Scientist: The target is ribonuclease HI, with this sequence: MPVVECDIQTARAALADAGASFSDGNSEHELWHADLGDAHAVAYADKLVVQGGSPTDITAVVQPDRGGRVHAYFDGASRGNPGPAAVGWVLVSGDGGIVAEGGDTIGRATNNQAEYDALIAALEAAADFGFDDIELRGDSQLVEKQLTGAWDTNDPDLRRKRVRARELLTGFDDWSITHVPRATNERADALANEALDDA

The starting nanobody is: QVQLVESGGGLVQAGGSLRLSCAASGSLRNFFIVGWYRQAPGKQREVVATSLSRRYTDYADSVKGRFTISRDNDKNTVDLQMNNLKPEDTADYYCRAGKDTDPDDEGAYWGQGTQVTVSS

Predicted structure:
Amino acid sequence: MPVVECDIQTARAALADAGASFSDGNSEHELWHADLGDAHAVAYADKLVVQGGSPTDITAVVQPDRGGRVHAYFDGASRGNPGPAAVGWVLVSGDGGIVAEGGDTIGRATNNQAEYDALIAALEAAADFGFDDIELRGDSQLVEKQLTGAWDTNDPDLRRKRVRARELLTGFDDWSITHVPRATNERADALANEALDDA
Amino acid sequence: QVQLVESGGGLVQAGGSLRLSCAASGSLRNFFIVGWYRQAPGKQREVVATSLSRRYTDYADSVKGRFTISRDNDKNTVDLQMNNLKPEDTADYYCRAGKDTDPDDEGAYWGQGTQVTVSS
């Protein structure tokens, strides 16, 4: 479920122009709720928490085409191999600010399936914001090596996910993927585990 | 539905240089991998260079340091700069664009080839 960093006054105006319906917040920290298409947003002082079957119905409105470079951190978590699984991702702009982050459950999956699904979620989110270049960062050597073709991908499920990730990558002018230490990927890891804890 | 047309081949003296160019009739952005292959008489076709992006290029050991692949998705071209050419580089050179990364990918397109001859 995406969390979008934004100017709340600007976001509300954009959602109103797009035809969103609004309702009151449920607590002192919730400023308002909005519904647009198949998406629901809860507004806080400096961010939106976006839910629903198509969160892009809201996120595309409040964060129009950004251009430029994004650093996309991704992590898959599973409790068992296979077991209950989730994905987490964080988009960081070139100036170091978090643009958006999200986490969601994906049902039962292996560790490697969850890592690929996290990669796909990060790519989809980055594409929705209209970045030109993407630098992917994850703690799965297997995903890095298979995505770049350094390792074969023989598992049919992983191969299908690899194809989807590569299709998304063709939408960027340039891209890279770097294996990073787990300590560097802590925020994406936390988002995945929070999604599992909240399910 | 994409045509790939190679150019730039010809006769060159050993130690010389050539630049091969591959022009695509459609968008190269739709292809994850592009590359150059070659086939010498009586030999199997072999990979020379591939590009997934500006940052991810790979070369056959026999050409590393001498050949450079360039992909320009805006101009829909894939070029191969060949320096310090040797007689063993004599071959037909083929451009390839593939959507899937499998070497046997049915969705891949090939050019008709351009002949490079390096005389000693």

How does it sit?

Colleague: All the structures and binding effects here are computed, not measured. Numbering runs sequentially along each chain, with no antibody scheme.

The binder's Phe32 in CDR1 and Leu52, Ser53 and Tyr56 in CDR2 gather around Trp175, on a target strand. Nearby, binder Arg29 pairs with target Asp173, and binder Arg55 with target Glu135 and Asp174. In CDR3, Asp100, Thr101 and Asp102 face the target's Arg159, Arg162 and Arg166.

Scientist: In the first trial, is the Arg29Phe variant a weaker or stronger partner for the target?

Colleague: Much weaker, the predictions suggest. Arg29 forms a salt bridge with Asp173 on a target loop, and the variant has no reliable placement. An uncharged ring probably cannot replace that pairing.

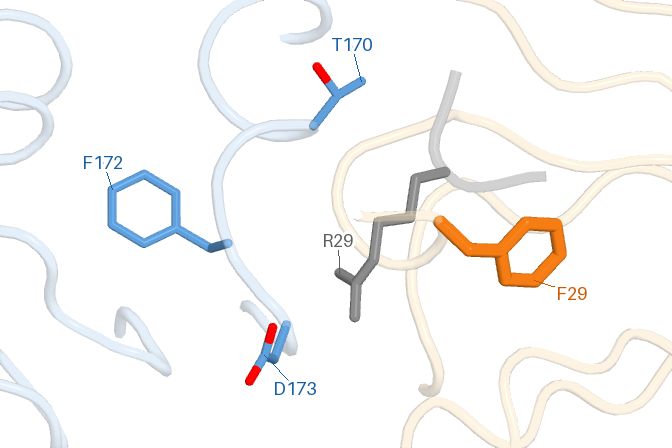
Arg29Phe near target Thr170, Phe172 and Asp173, with the old side chain gray, the new one orange and target residues blue. In every panel, a dashed line is a polar contact in that particular model; only those that persist from model to model count as bonds in the text.

Scientist: Are Arg29Glu, Phe32Leu and Arg55Ser together likely to hurt the interaction?

Colleague: Yes, they likely hurt it badly, and the binding position becomes uncertain. Both arginines lose the charge that suits the target's acids, and a smaller side chain replaces the ring against target Arg166 and Trp175. The blame cannot be divided among them.

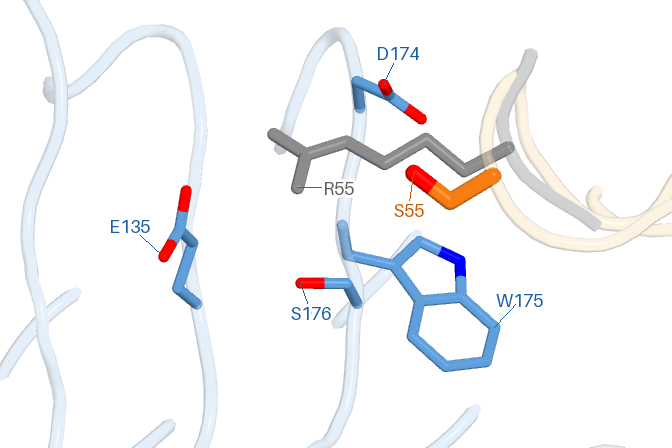
Arg55Ser with target Glu135, Asp174, Trp175 and Ser176.

Scientist: Which direction does binding move with Ser53Arg?

Colleague: Sharply downward in the prediction, with no dependable pose. Ser53 lies against target Trp175. Despite the acids nearby, there may be no room for arginine.

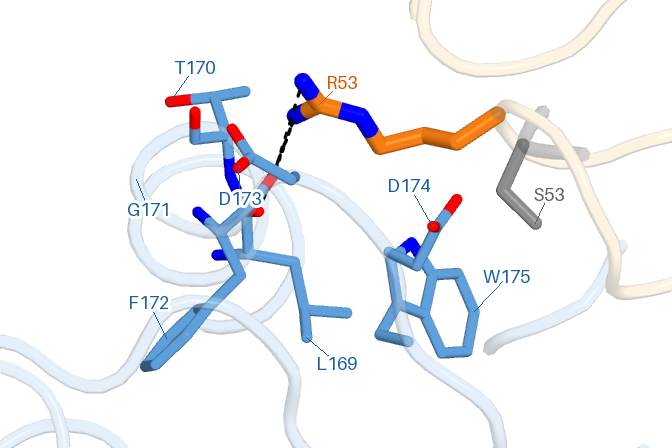
Ser53Arg beside target residues Leu169 through Trp175.

Scientist: Compared with the working design, does Tyr56Ser improve binding?

Colleague: No, predicted binding declines steeply. Tyr56 covers target Thr148, Trp175 and Ser176 and hydrogen-bonds to the Ile177 backbone. The variant cannot be placed with confidence, perhaps because serine offers too little nonpolar surface.

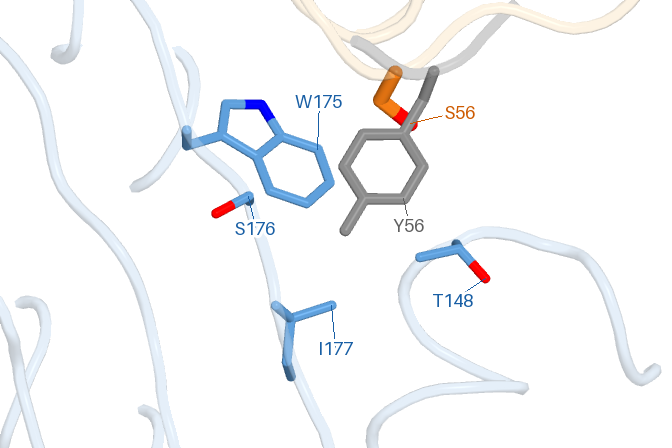
Tyr56Ser with target Thr148, Trp175, Ser176 and Ile177.

Scientist: Do Arg29Leu, Leu52Arg and Arg54Tyr together weaken or strengthen the grip?

Colleague: They are expected to weaken it greatly, leaving no clear pose. Position 29 loses its charge again, while a charge replaces the leucine nestled against target Thr148 and Trp175. Arg54 only grazes target Asp174. Any of the three could contribute.

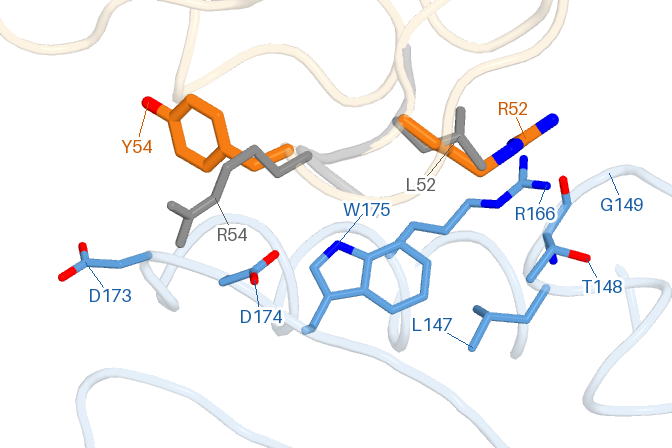
Leu52Arg and Arg54Tyr, overlaid on the earlier design's pose, near target Thr148, Asp174 and Trp175.

Scientist: Does Phe32Trp make a weaker or stronger partner?

Colleague: Weaker, it appears, and its placement is uncertain. Phe32 rests against the target's helical Arg166 and strand residue Trp175. Tryptophan is also aromatic, but may be too bulky there.

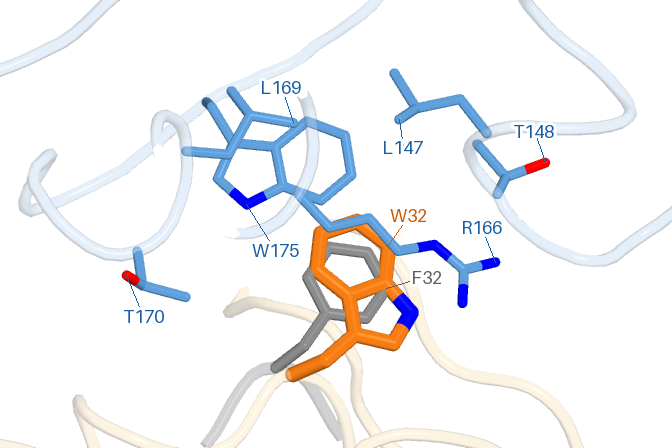
Phe32Trp with target Arg166, Leu169 and Trp175.

Scientist: Is Tyr56Val likely to hurt the interaction?

Colleague: No, it should actually help, and this becomes the working design. Valine keeps contact with target Trp175 and Ser176 but gives up Thr148 and Ile177. Binder Leu52 gains a backbone hydrogen bond to Trp175, and Ser53 gains hydrogen bonds to Asp174 and the Trp175 backbone. Meanwhile, binder Arg55 lets go of Ser176, and Thr101 loses its hydrogen bond to Arg166.

My inference is that valine lets CDR2 settle better against the strand while supplying the nonpolar surface that serine lacks.

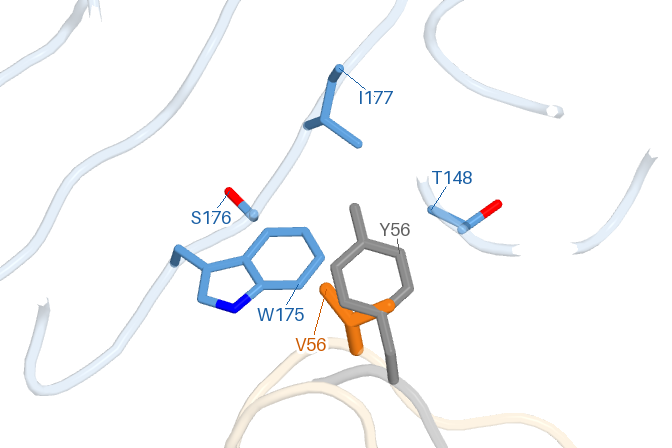
Tyr56Val with target Thr148, Trp175, Ser176 and Ile177.

Scientist: Which way does binding move with Ile33Val, Asp102Asn and Glu106Pro together?

Colleague: Downward, as modelled. In the working design, none of these CDR1 and CDR3 positions touches the target steadily, nor do the replacements. Binder Arg55 gains a backbone hydrogen bond to Asp174, but Asp100 loses a salt bridge it makes with target Arg166 in the working design. The effect seems indirect, and no single change is isolated.

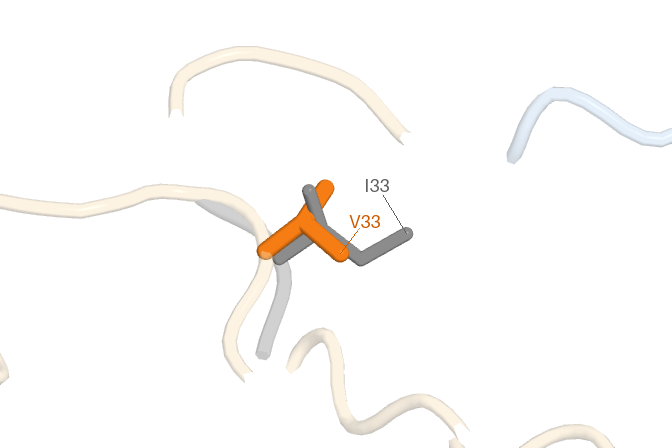
Ile33Val, with no target residue close enough to draw.

Scientist: Does Thr101Ala improve on the working design?

Colleague: No, computed binding falls a long way, and the pose is unresolved. Thr101 now leans on Gly149 in a target loop. Alanine may be too short to maintain that contact or support CDR3's shape.

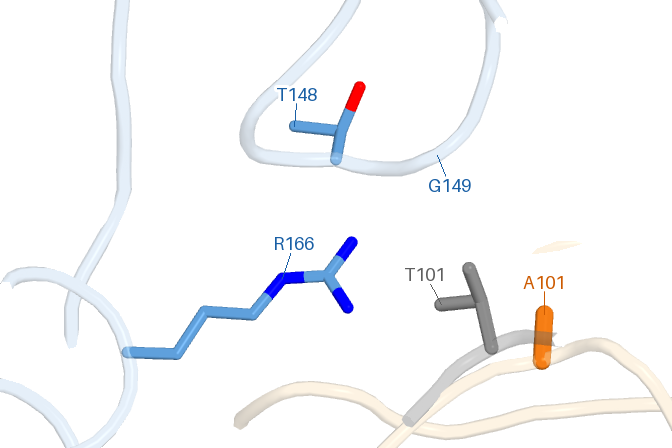
Thr101Ala with target Thr148, Gly149 and Arg166.

Scientist: Does Thr57Leu weaken or strengthen the grip?

Colleague: It is predicted to weaken it severely. Neither side chain at this CDR2 position has a lasting target contact, so the contacts do not explain the drop.

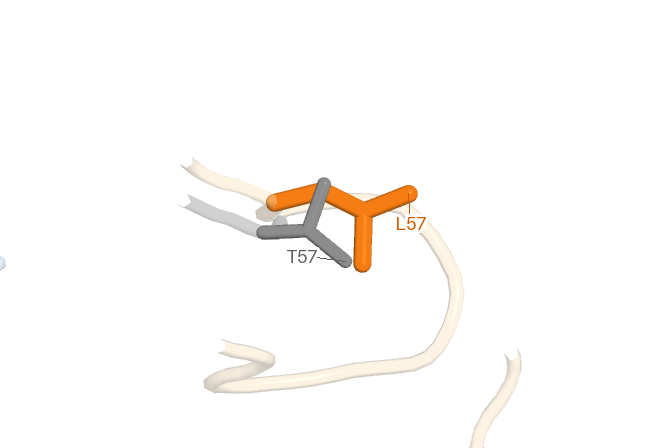
Thr57Leu, with no target residue within drawing range.

Scientist: Do Thr57Leu, Asp58Asn and Asp102Asn together give a weaker or stronger partner?

Colleague: Weaker, it appears, though less so than Thr57Leu alone. Position 58 goes from no steady contact to a hydrogen bond with the target's Thr148 backbone, while 57 and 102 still make none. Binder Phe32 also reaches target Leu169, and Arg55 loses its close fit against Asp174. New contacts do not guarantee a better prediction.

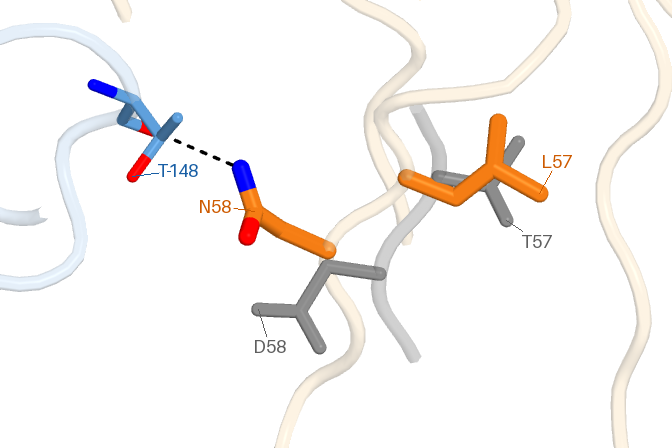
Asp58Asn and Thr57Leu with target Thr148.

Scientist: Is Asp102Asn by itself likely to hurt?

Colleague: Yes, it likely does. Neither residue holds a steady contact, and the only difference is a backbone hydrogen bond gained between binder Arg55 and target Asp174, which does not account for a decline. Perhaps the negative charge helps at a distance, given the arginines on this face of the target.

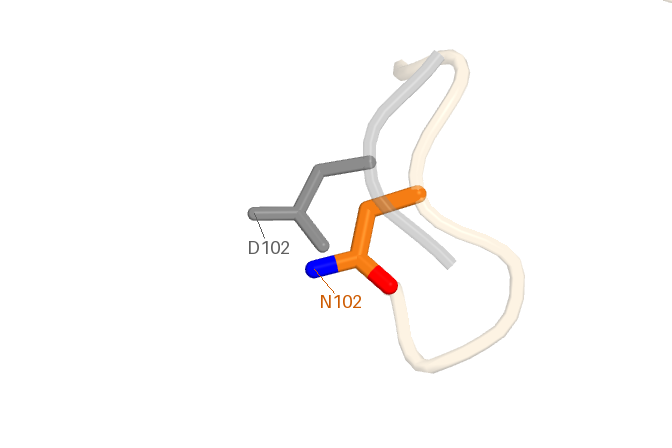
Asp102Asn, with no target residue near enough to show.

Scientist: Where does binding go with Phe32Leu, Arg55Ser and Val56Pro?

Colleague: Far downward in the prediction, with no trustworthy placement. Serine removes Arg55's proximity to the like-charged target Arg69, but also its salt bridges with Glu135 and Asp174. Both other changes alter contacts with target Trp175, and proline constrains the backbone. Their effects cannot be separated.

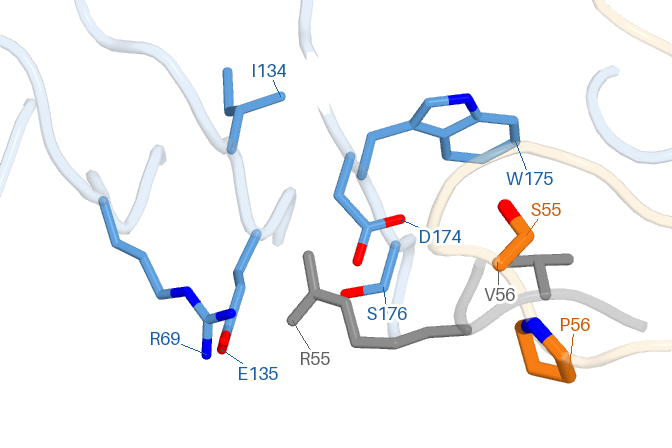
Arg55Ser and Val56Pro, overlaid on the earlier design's pose, near target Arg69, Glu135, Asp174, Trp175 and Ser176.

Scientist: Do Phe32Gln, Leu52Phe and Val56Gly improve on the working design?

Colleague: No, expected binding declines greatly, and no convincing pose emerges. All three original residues touch target Trp175. Making one polar, enlarging another and stripping the third of its side chain probably disrupts their shared hydrophobic fit.

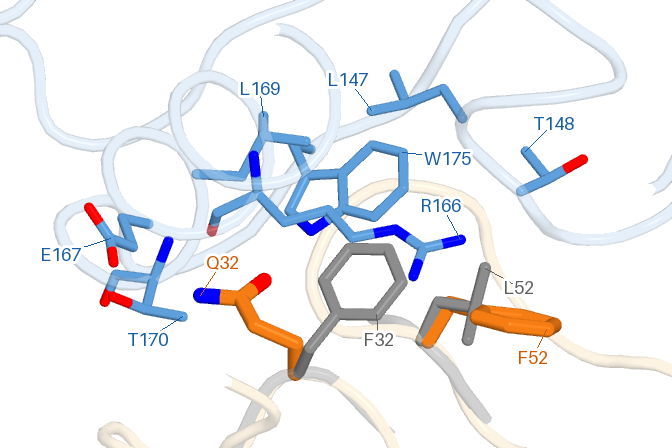
Phe32Gln and Leu52Phe, overlaid on the earlier design's pose, near target Thr148, Arg166 and Trp175.

Scientist: Does Asp104Tyr weaken or strengthen the grip?

Colleague: It weakens the modelled grip. This CDR3 position has no stable target contact before or after, yet binder Leu52 loses its backbone hydrogen bond to Trp175. The cause is unclear, though charge or loop shape could matter.

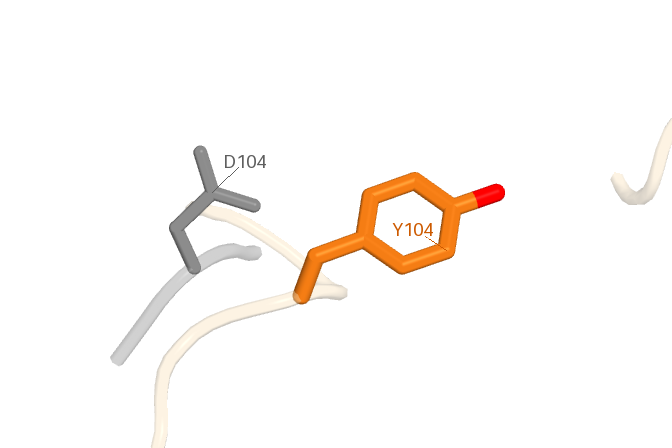
Asp104Tyr, with no target residue close enough to appear.

Scientist: Is the variant with Phe31Leu, Glu106Pro and Ala108Ser a weaker or stronger partner?

Colleague: Much stronger, it appears, so all three enter the working design. Position 31 in CDR1 only brushes target Thr170 either way, and the two CDR3 positions have no steady contact before or after. Binder Arg55 gains a backbone hydrogen bond to Asp174 and contact with Trp175. Leu52 loses its backbone bond to Trp175, and Asp100 its salt bridge with Arg166.

These exchanges hardly explain so large a gain, and altered loop shape is only a guess. No one change earns the credit, and Glu106Pro also appears in an earlier, unfavorable combination.

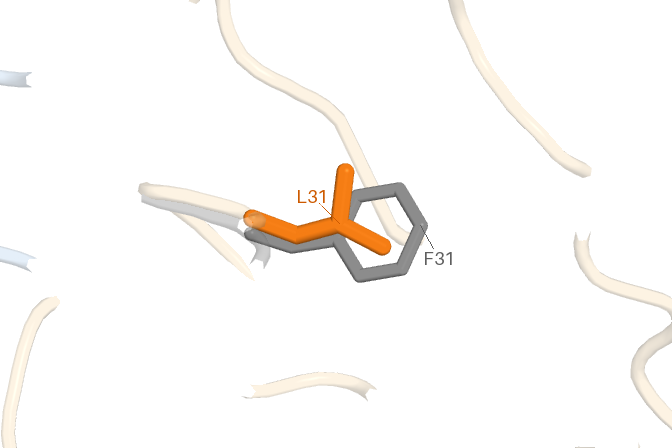
Phe31Leu, with no target residue drawn because none is close enough.

Scientist: On this working design, is Ser53Arg likely to hurt?

Colleague: Yes, it likely hurts badly, again leaving the pose in doubt. Ser53 now hydrogen-bonds to target Asp174 and the Trp175 backbone while resting against Trp175. The result in both backgrounds suggests a tight space suited to a small side chain.

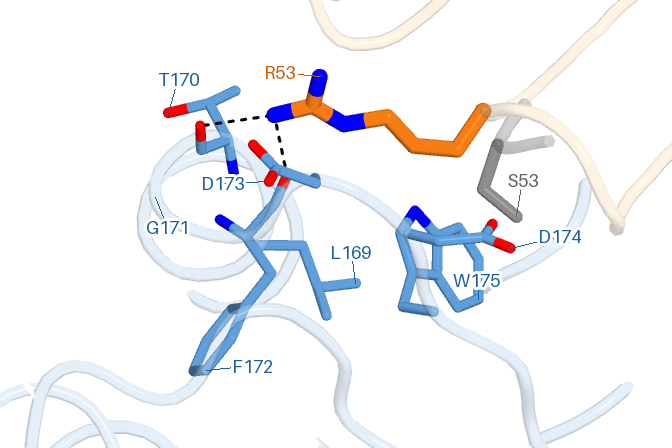
Ser53Arg alongside the target stretch from Leu169 to Trp175.

Scientist: Which design comes out best overall?

Colleague: The one carrying Phe31Leu, Tyr56Val, Glu106Pro and Ala108Ser. It is predicted to bind far better than the start, with a confidently modelled interface. Its sequence is: QVQLVESGGGLVQAGGSLRLSCAASGSLRNLFIVGWYRQAPGKQREVVATSLSRRVTDYADSVKGRFTISRDNDKNTVDLQMNNLKPEDTADYYCRAGKDTDPDDPGSYWGQGTQVTVSS

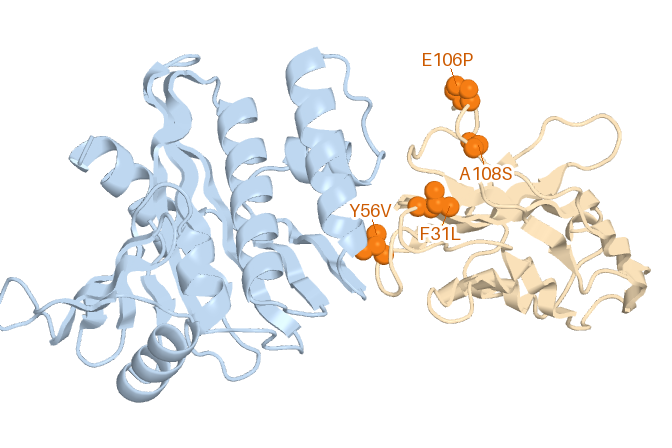
The whole final complex, with the target pale blue, the binder pale orange and side chains that differ from the start as orange spheres.

Scientist: What does this target want from a binder?

Colleague: The predictions favor a closely fitted hydrophobic group around target Trp175: phenylalanine at binder position 32, leucine at 52 and compact valine at 56. They favor a small hydrogen-bonding residue at 53, with the backbones of 54 and 55 bonding to target Asp174.

Around that center, they favor complementary charges: binder Arg29 for Asp173, Arg55 for Glu135 and Asp174, and Asp100 for Arg162, along with Thr101 against Gly149. Support for Leu52 and Arg55 comes from contacts and combined changes, and for Asp100 from contacts alone.

They argue against extra bulk at 32 or 53, serine at 56, alanine at 101 and losing the positive charge at 29. Thr57, Asp102 and Asp104 also look worth keeping despite having no steady contact, as do Leu31, Pro106 and Ser108 as a set.